Side chains at the interface of a diaminopimelate epimerase minibinder

A phenylalanine on a target loop is the landmark of this site, touched by both ends of the binder chain. The target is diaminopimelate epimerase from Shewanella baltica, and the binder is a 70-residue minibinder with three helices. All structures and binding effects described here come from a computer model's assessment of the interface, and none is measured.

Target sequence: MIQFTKMHGLGNDFMVVDGVTQNVFFSPEQIRRLADRNFGIGFDQLLLVEPPYDPDLDFHYRIFNADGTEVEQCGNGARCFARFVRNKGLTNKSKIRVSTSSGKMTLRLERDGTVTVNMGVPILEPSQIPFKAKKPEKTYLLQTPMQTFLCGAASMGNPHCVLDVEDVASASVAEIGAMLTKHERFPRGVNVGFMQVVDSGHIKLRVYERGAAETLACGTGACAAVVVGQVQGKLGQQVRVDLPGGTLTINWEGEGKPLWMTGPAQHVYDGQIQL

Starting binder: RDPALDARLRALRRAFLTVYRAYFDHDPDDDDNEEADDPDKPYDGTTDEQRAQLQAVYDAHYAVYRRLAQ

The predicted pose of the binder on its target:
Amino acid sequence: MIQFTKMHGLGNDFMVVDGVTQNVFFSPEQIRRLADRNFGIGFDQLLLVEPPYDPDLDFHYRIFNADGTEVEQCGNGARCFARFVRNKGLTNKSKIRVSTSSGKMTLRLERDGTVTVNMGVPILEPSQIPFKAKKPEKTYLLQTPMQTFLCGAASMGNPHCVLDVEDVASASVAEIGAMLTKHERFPRGVNVGFMQVVDSGHIKLRVYERGAAETLACGTGACAAVVVGQVQGKLGQQVRVDLPGGTLTINWEGEGKPLWMTGPAQHVYDGQIQL
Amino acid sequence: RDPALDARLRALRRAFLTVYRAYFDHDPDDDDNEEADDPDKPYDGTTDEQRAQLQAVYDAHYAVYRRLAQ
């Protein structure tokens, strides 16, 4: 009998398992059965919490796709992890250090139950995004056979192209995103953000992700949009980002500083299952 | 799965929680510093001896874990 918690971050749902107090092991076949929404628990990913490898960490966690493969995941899973370990009493700390297959991160559980993640220092240098440009600029002209677009460019570890739109609800995300995601000036492809600036502290955003098309909640897309908007002088240091899947808050003091992303992690239910 | 290794893993996981709580579970959160806490730097307030003891527990745990996870 295995205890678990069902959680989600902006609609990305998880089976979260305490691998510290429980001796549990999952085969890919077992994960696929558990992930089935009709015959199992149903989830996008399984998140397994484990003891740390290092005295300067609080925990390690593993994350598995519904197909049973271990993957790298950031943002939504990390926020669910932080709330989970506090809710289960595995730690009393509000600032938690964790390792994953992708590296180490620091998470802060806020008093309102949201979680703040250190997303690292945004990259604006074109050669490091990568994006073909002679020098860093606030706005670039991006030529296509259909038209020329004005965009910003940034990386949060993955490349982003950010367009201003008057109304995010009517933006041609699928058509324009598909055209730009493989634009020649982005040699490794690009995620395309469609940003409506509401005011200096608030944007609405839709993101066409490289390799996935439009998604409900792209964390790095929200970060990149705020970076571009701040560099362009349109946004302040703290920005609410409304995505189709929910709301994130981005705090960035400016170029050369780490960027912090705050978002929800919601408990759905606790359960138990026989493997 | 080997019942002796399973029992040893349970014991090592309990040891982790005991040691972790002794060293870290003393202050819920009073850090108002807005600067990033760098996870690549040592925790403040642990001695080199405490760090070595923690590392030994983690190494023993993951040695048994790897045998069971096969």

Binder helix 1 lies against the target loop from G19 to F25, the phenylalanine in question, and reaches target D58 and T91. Helix 3 follows the target's proline-rich stretch from P51 to P55. The binder's middle segment, including helix 2, meets target strand residues such as R97 and T106. Each mutant is made from the current lead and compared with it, beginning with the starting binder.

1. R13Q replaces a helix 1 arginine that hydrogen bonds to target N23 and to the backbone of target G19 and Q22, while resting against V20. The mutant scores far below the starting binder and is set aside. The model cannot place it reliably, so there are no new contacts to read. A reasonable inference is that the shorter, neutral glutamine cannot supply backbone bonds on which this design depends.

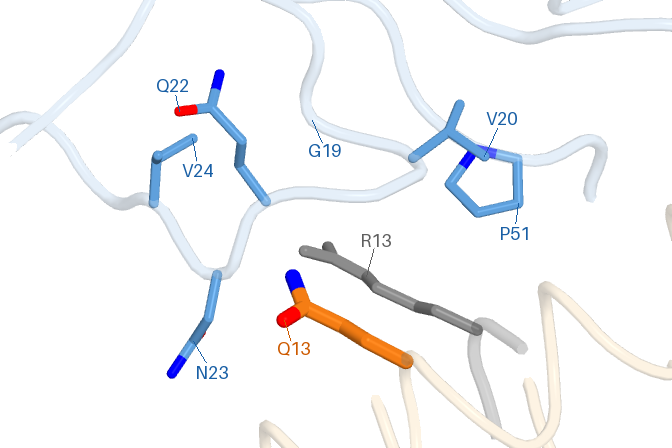
R13Q beside target G19, V20, Q22 and N23, with the old side chain in gray, the new one in orange and target residues in blue. Here and below, any dashes link polar atoms that lie close in one sampled model; a bond that most other predictions lack is treated as absent in the text.

2. R13M+A36I changes the same loop-binding arginine, along with a helix 2 alanine that has no stable contact with the target. Computed binding goes down sharply, and the lead is unchanged. Again no trustworthy complex emerges. Methionine cannot donate arginine's side-chain hydrogen bonds, which may explain the loss, although A36I could contribute.

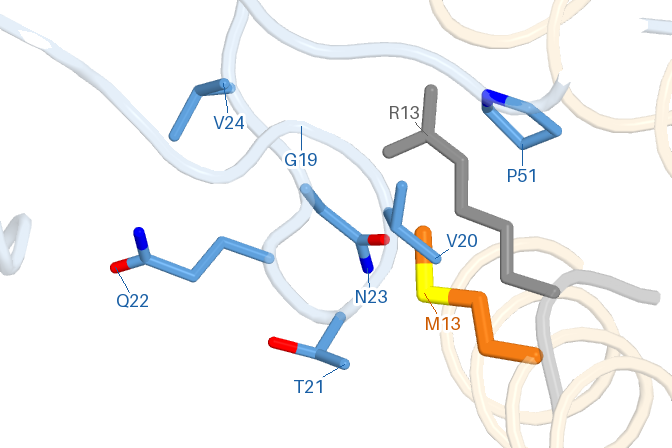
R13M and the target loop from G19 to V24.

3. R10T+L54M alters a helix 1 arginine lying against target N23 and a helix 3 leucine lying against target P55. The modelled interface improves, and this mutant becomes the current lead. Binder T10 now hydrogen bonds to N23, while M54 keeps the proline contact. Elsewhere, binder R1, D31 and D38 gain backbone-mediated hydrogen bonds with target N23, K95 and R97, respectively. A short hydroxyl side chain plausibly suits the asparagine amide, but the credit cannot be divided between the substitutions.

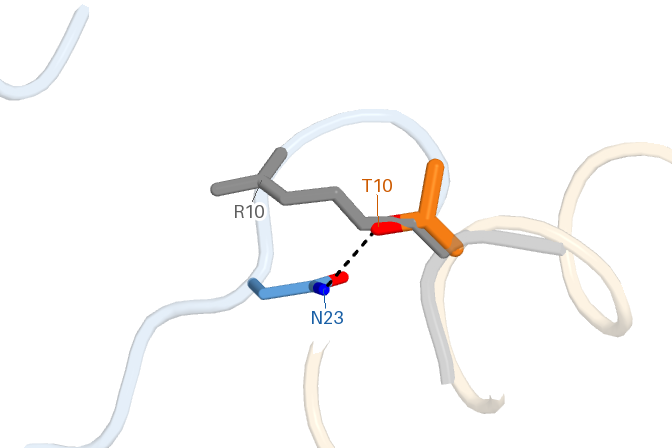
R10T next to target N23.

4. Y58L exchanges a helix 3 tyrosine that, in the current lead, covers target P52, Y53, D54 and P55. The mutant ranks higher, so the substitution is carried forward. Leucine gives up Y53 but retains the others. Binder F24 now reaches target P55, binder D25 hydrogen bonds to target T91, and binder D27 meets target K93. The smaller side chain may let the binder settle more closely against the target.

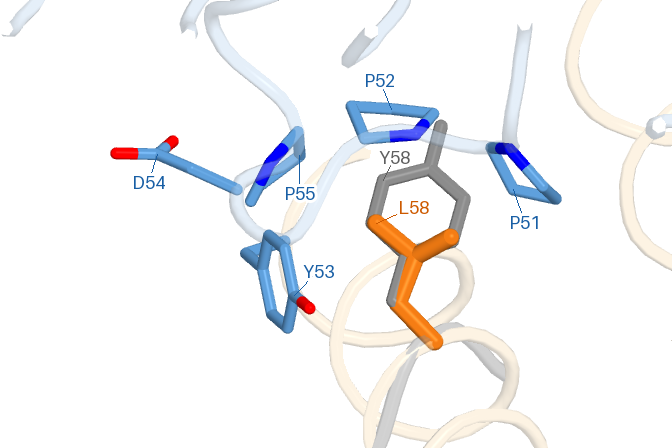
Y58L against target residues P51 to P55.

5. R13Q is now made in the lead carrying R10T+L54M+Y58L, where the arginine still engages target G19, V20, Q22 and N23. Computed binding is essentially unchanged, and the lead keeps R13. Glutamine holds on to V20 and N23 without the backbone bonds. Packing also lapses between binder F16 and target F59, and between binder Y65 and target E50. The contrast with the first mutant suggests that an interface better supported elsewhere can tolerate a substitution that the starting one cannot.

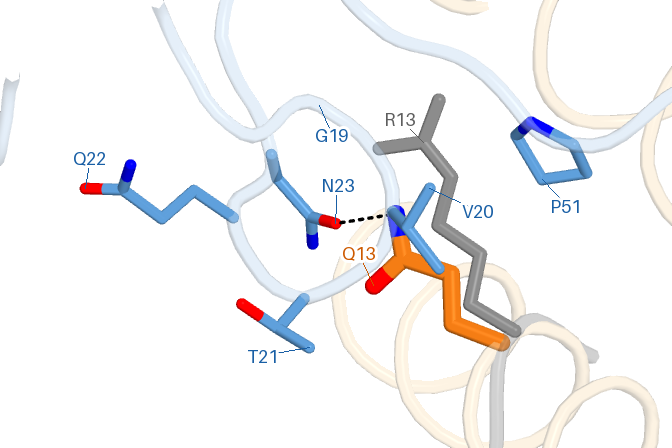
R13Q with target G19 to N23 and P51.

6. Y20E+P42L replaces a helix 1 tyrosine that both hydrogen bonds to and presses against target D58 and T91, plus a loop proline that only grazes target D56 and R97. The calculation strongly disfavors the pair, and it is dropped. Binder L42 remains peripheral, whereas E20 puts a negative charge beside target D58. Binder L9, D27 and P28 lose their packing with target F25, S94 and K95, respectively. Repulsion between carboxylates, added to the loss of the tyrosine's contacts, is the likely cause.

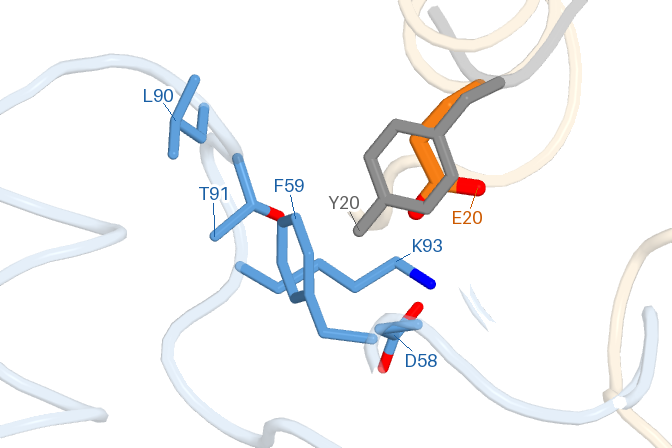
Y20E near target D58, F59 and T91.

7. Y20L+Q55T revisits that tyrosine and also changes a helix 3 glutamine that bonds to the backbone of target Y53 and touches P55. This mutant scores below the current lead and is not kept. Binder L20 finds target F59 but cannot hydrogen bond to target D58 or T91. Binder T55 loses the backbone bond and scarcely reaches the proline, and binder D25 loses a hydrogen bond to target N92. No like charge is introduced here, so lost polar contacts seem costly in themselves, though either position could be responsible.

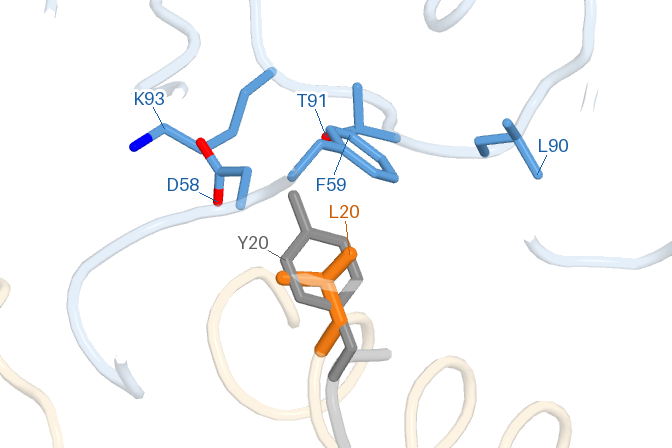
Y20L among target D58, F59, L90 and T91.

8. P42Y+Y65M changes the loop proline at the fringe of target D56 and R97, and a helix 3 tyrosine that contacts target F25 and hydrogen bonds to target E50 and R62. The mutant ranks level with the current lead, which stays. Binder Y42 lies against R97, M65 keeps only F25, and binder L58 picks up target Y53. Binder D37, K41 and Y43 lose backbone hydrogen bonds to the target. Added packing may roughly offset the missing polar contacts.

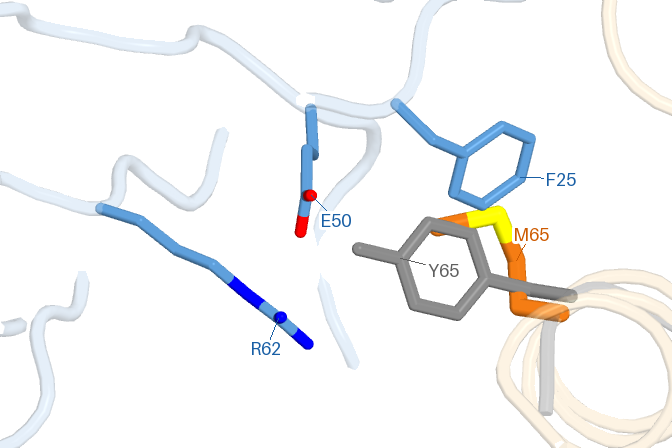
Y65M with target F25, E50 and R62.

9. E35Q+L58W alters a helix 2 glutamate whose backbone bonds to target R97, and the leucine seated on target P52, D54 and P55. The modelled interface deteriorates badly, and neither substitution is retained. Binder Q35 preserves the backbone bond, while W58 sits over target P51, P52 and Y53. Binder D6 loses a hydrogen bond to target N23, and binder F16 and F24 part from target F59 and P55. The bulky indole probably disturbs the seating of helix 1, consistent with leucine ranking above tyrosine here.

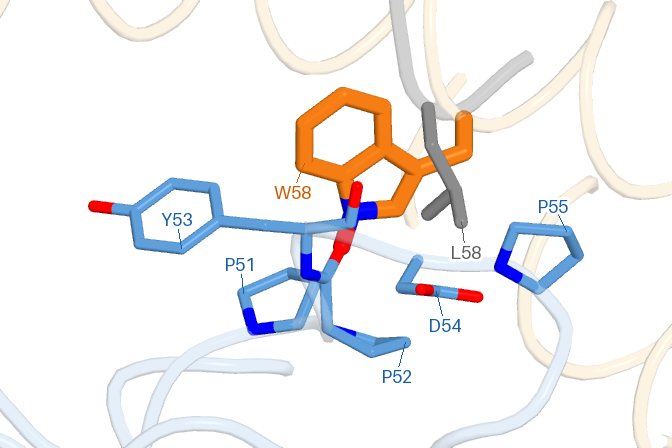
L58W along the target stretch from P51 to P55.

10. Y43Q replaces a loop tyrosine that lies among target D56, K93 and R97, hydrogen bonding to K93 and, through its own backbone, to D56. The calculation shows no clear preference, so the lead keeps tyrosine. Glutamine retains those bonds and adds others to target D58 and the D56 backbone. Extra hydrogen bonds need not raise predicted binding, perhaps because polar groups must give up water to form them.

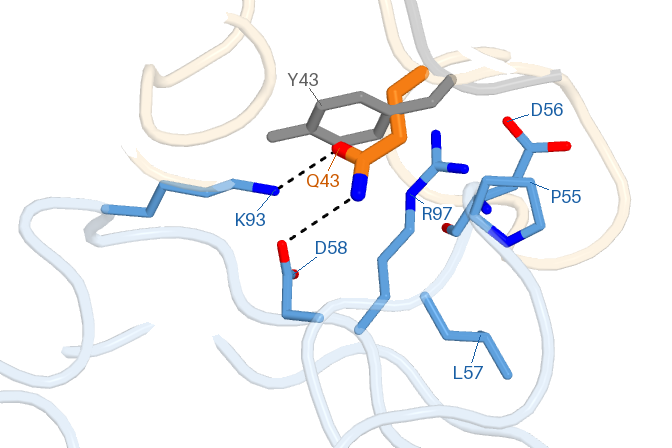
Y43Q surrounded by target D56, D58, K93 and R97.

11. D38G+M54Y changes a loop aspartate whose backbone bonds to target R97, and the helix 3 methionine resting on target P55. The mutant ranks far lower and is discarded. Its placement on the target is too uncertain for contacts to explain the result. Glycine might loosen the loop, or tyrosine might be too large for a space that accepts leucine and methionine.

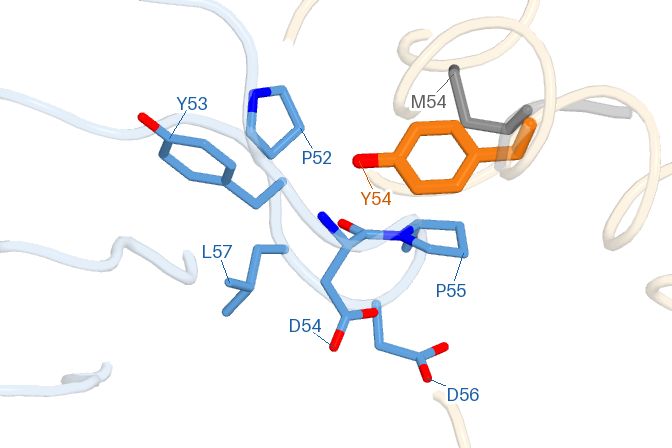
M54Y laid onto the earlier design's pose, with target P52 to L57.

12. K41R+D44P modifies the binder's middle loop, where the lysine's backbone bonds to target R97 and the aspartate has no persistent target contact. Computed binding goes up, making this the current lead. R41 keeps the backbone bond, and P44 only brushes R97. Target K95 gains a hydrogen bond with binder N33 and loses a salt bridge with binder D31. These small shifts do not clearly explain the gain. Proline may steady the loop, but neither substitution is tested alone.

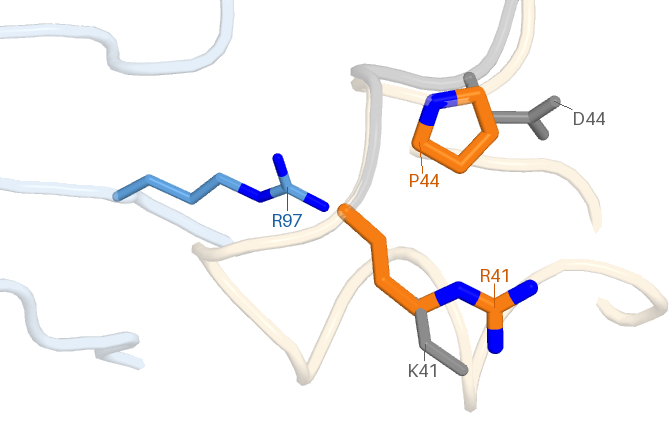
K41R+D44P near target R97.

13. L17M lengthens a helix 1 side chain that touches target V20. The mutant scores about the same as the current lead, and leucine stays. Methionine keeps V20 and also reaches target L90. The extra contact may just repay the cost of ordering a more flexible side chain.

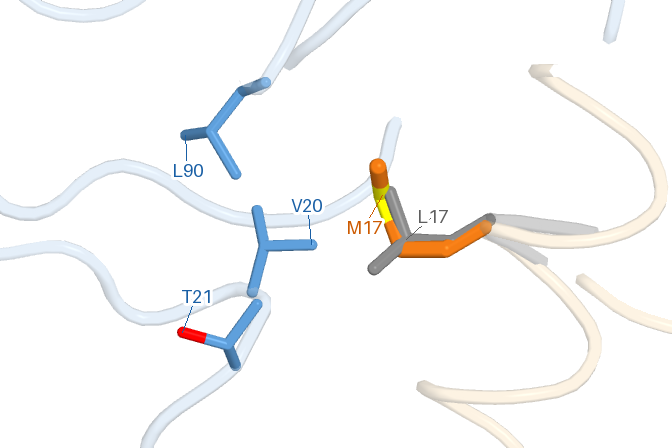
L17M with target V20, T21 and L90.

14. R13K+Y65K replaces the arginine on target G19, V20, Q22 and N23, and the tyrosine on target F25 and E50. Computed binding holds steady, and the lead is retained. Binder K13 reproduces the arginine's contacts, while K65 touches F25 and forms a salt bridge with E50. Binder R1 loses its bond to the target N23 backbone. Lysine appears to serve in both places because it combines a hydrocarbon stem with a charged hydrogen bond donor.

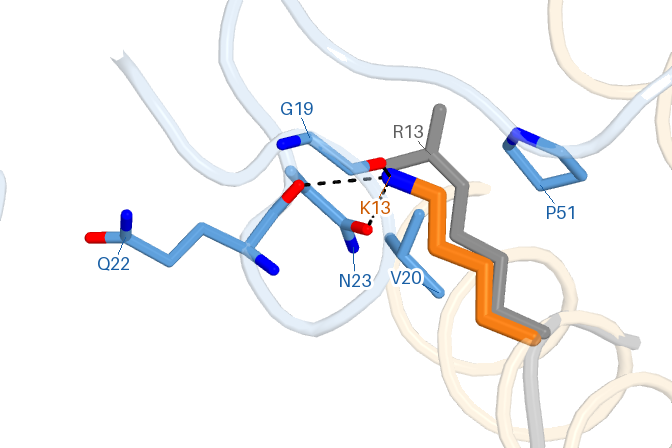
R13K facing target G19, V20, Q22 and N23.

15. E35Q+Y65T changes the glutamate whose backbone bonds to target R97, and again the tyrosine on target F25 and E50. The modelled interface is neither better nor worse overall, so the lead stands. Binder Q35 keeps its bond, T65 makes no lasting target contact, and binder A69 leaves target F25. Position 65 therefore seems to contribute little. The tolerance of E35Q here also points to L58W as the likelier cause of the ninth mutant's decline.

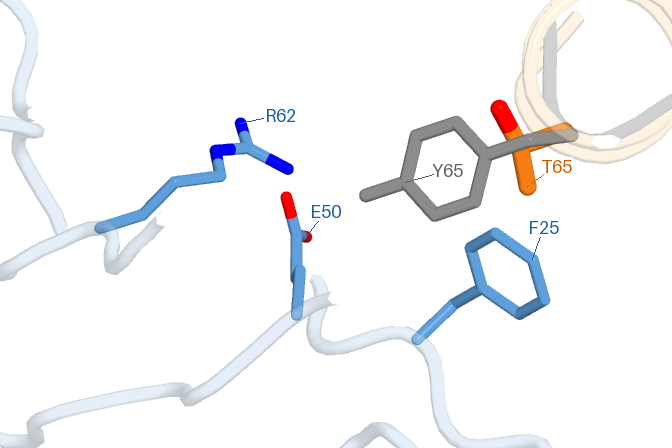
Y65T beside target F25, E50 and R62.

The best-ranked design is the twelfth mutant, which carries R10T+K41R+D44P+L54M+Y58L. It scores far above the starting binder, and its interface is predicted with confidence.

Final binder: RDPALDARLTALRRAFLTVYRAYFDHDPDDDDNEEADDPDRPYPGTTDEQRAQMQAVLDAHYAVYRRLAQ

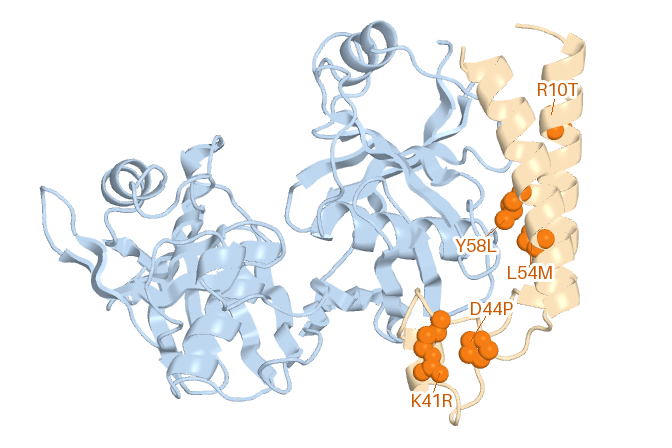
The whole final complex, with the target in pale blue, the binder in pale orange and the side chains that differ from the start as orange spheres.

On binder helix 1, the predictions favor a long, positive hydrogen bond donor at position 13, arginine or lysine, facing the backbone of target G19 and Q22. Glutamine is tolerated there only in a design already improved elsewhere. They also favor keeping binder Y20 against target D58 and T91. On helix 3, the preferred partners for the target's prolines are medium-sized hydrophobic side chains, most clearly leucine at binder position 58. Binder M54 is favored together with T10, whose hydroxyl suits target N23, and R41 together with P44 in the loop whose backbone engages target R97.

Binder positions 17, 35, 43 and 65 appear to accept the alternatives tried. The calculation argues against a large aromatic ring at binder position 58 and, judging from paired substitutions, against an acid at 20, methionine at 13, Y20L+Q55T and D38G+M54Y.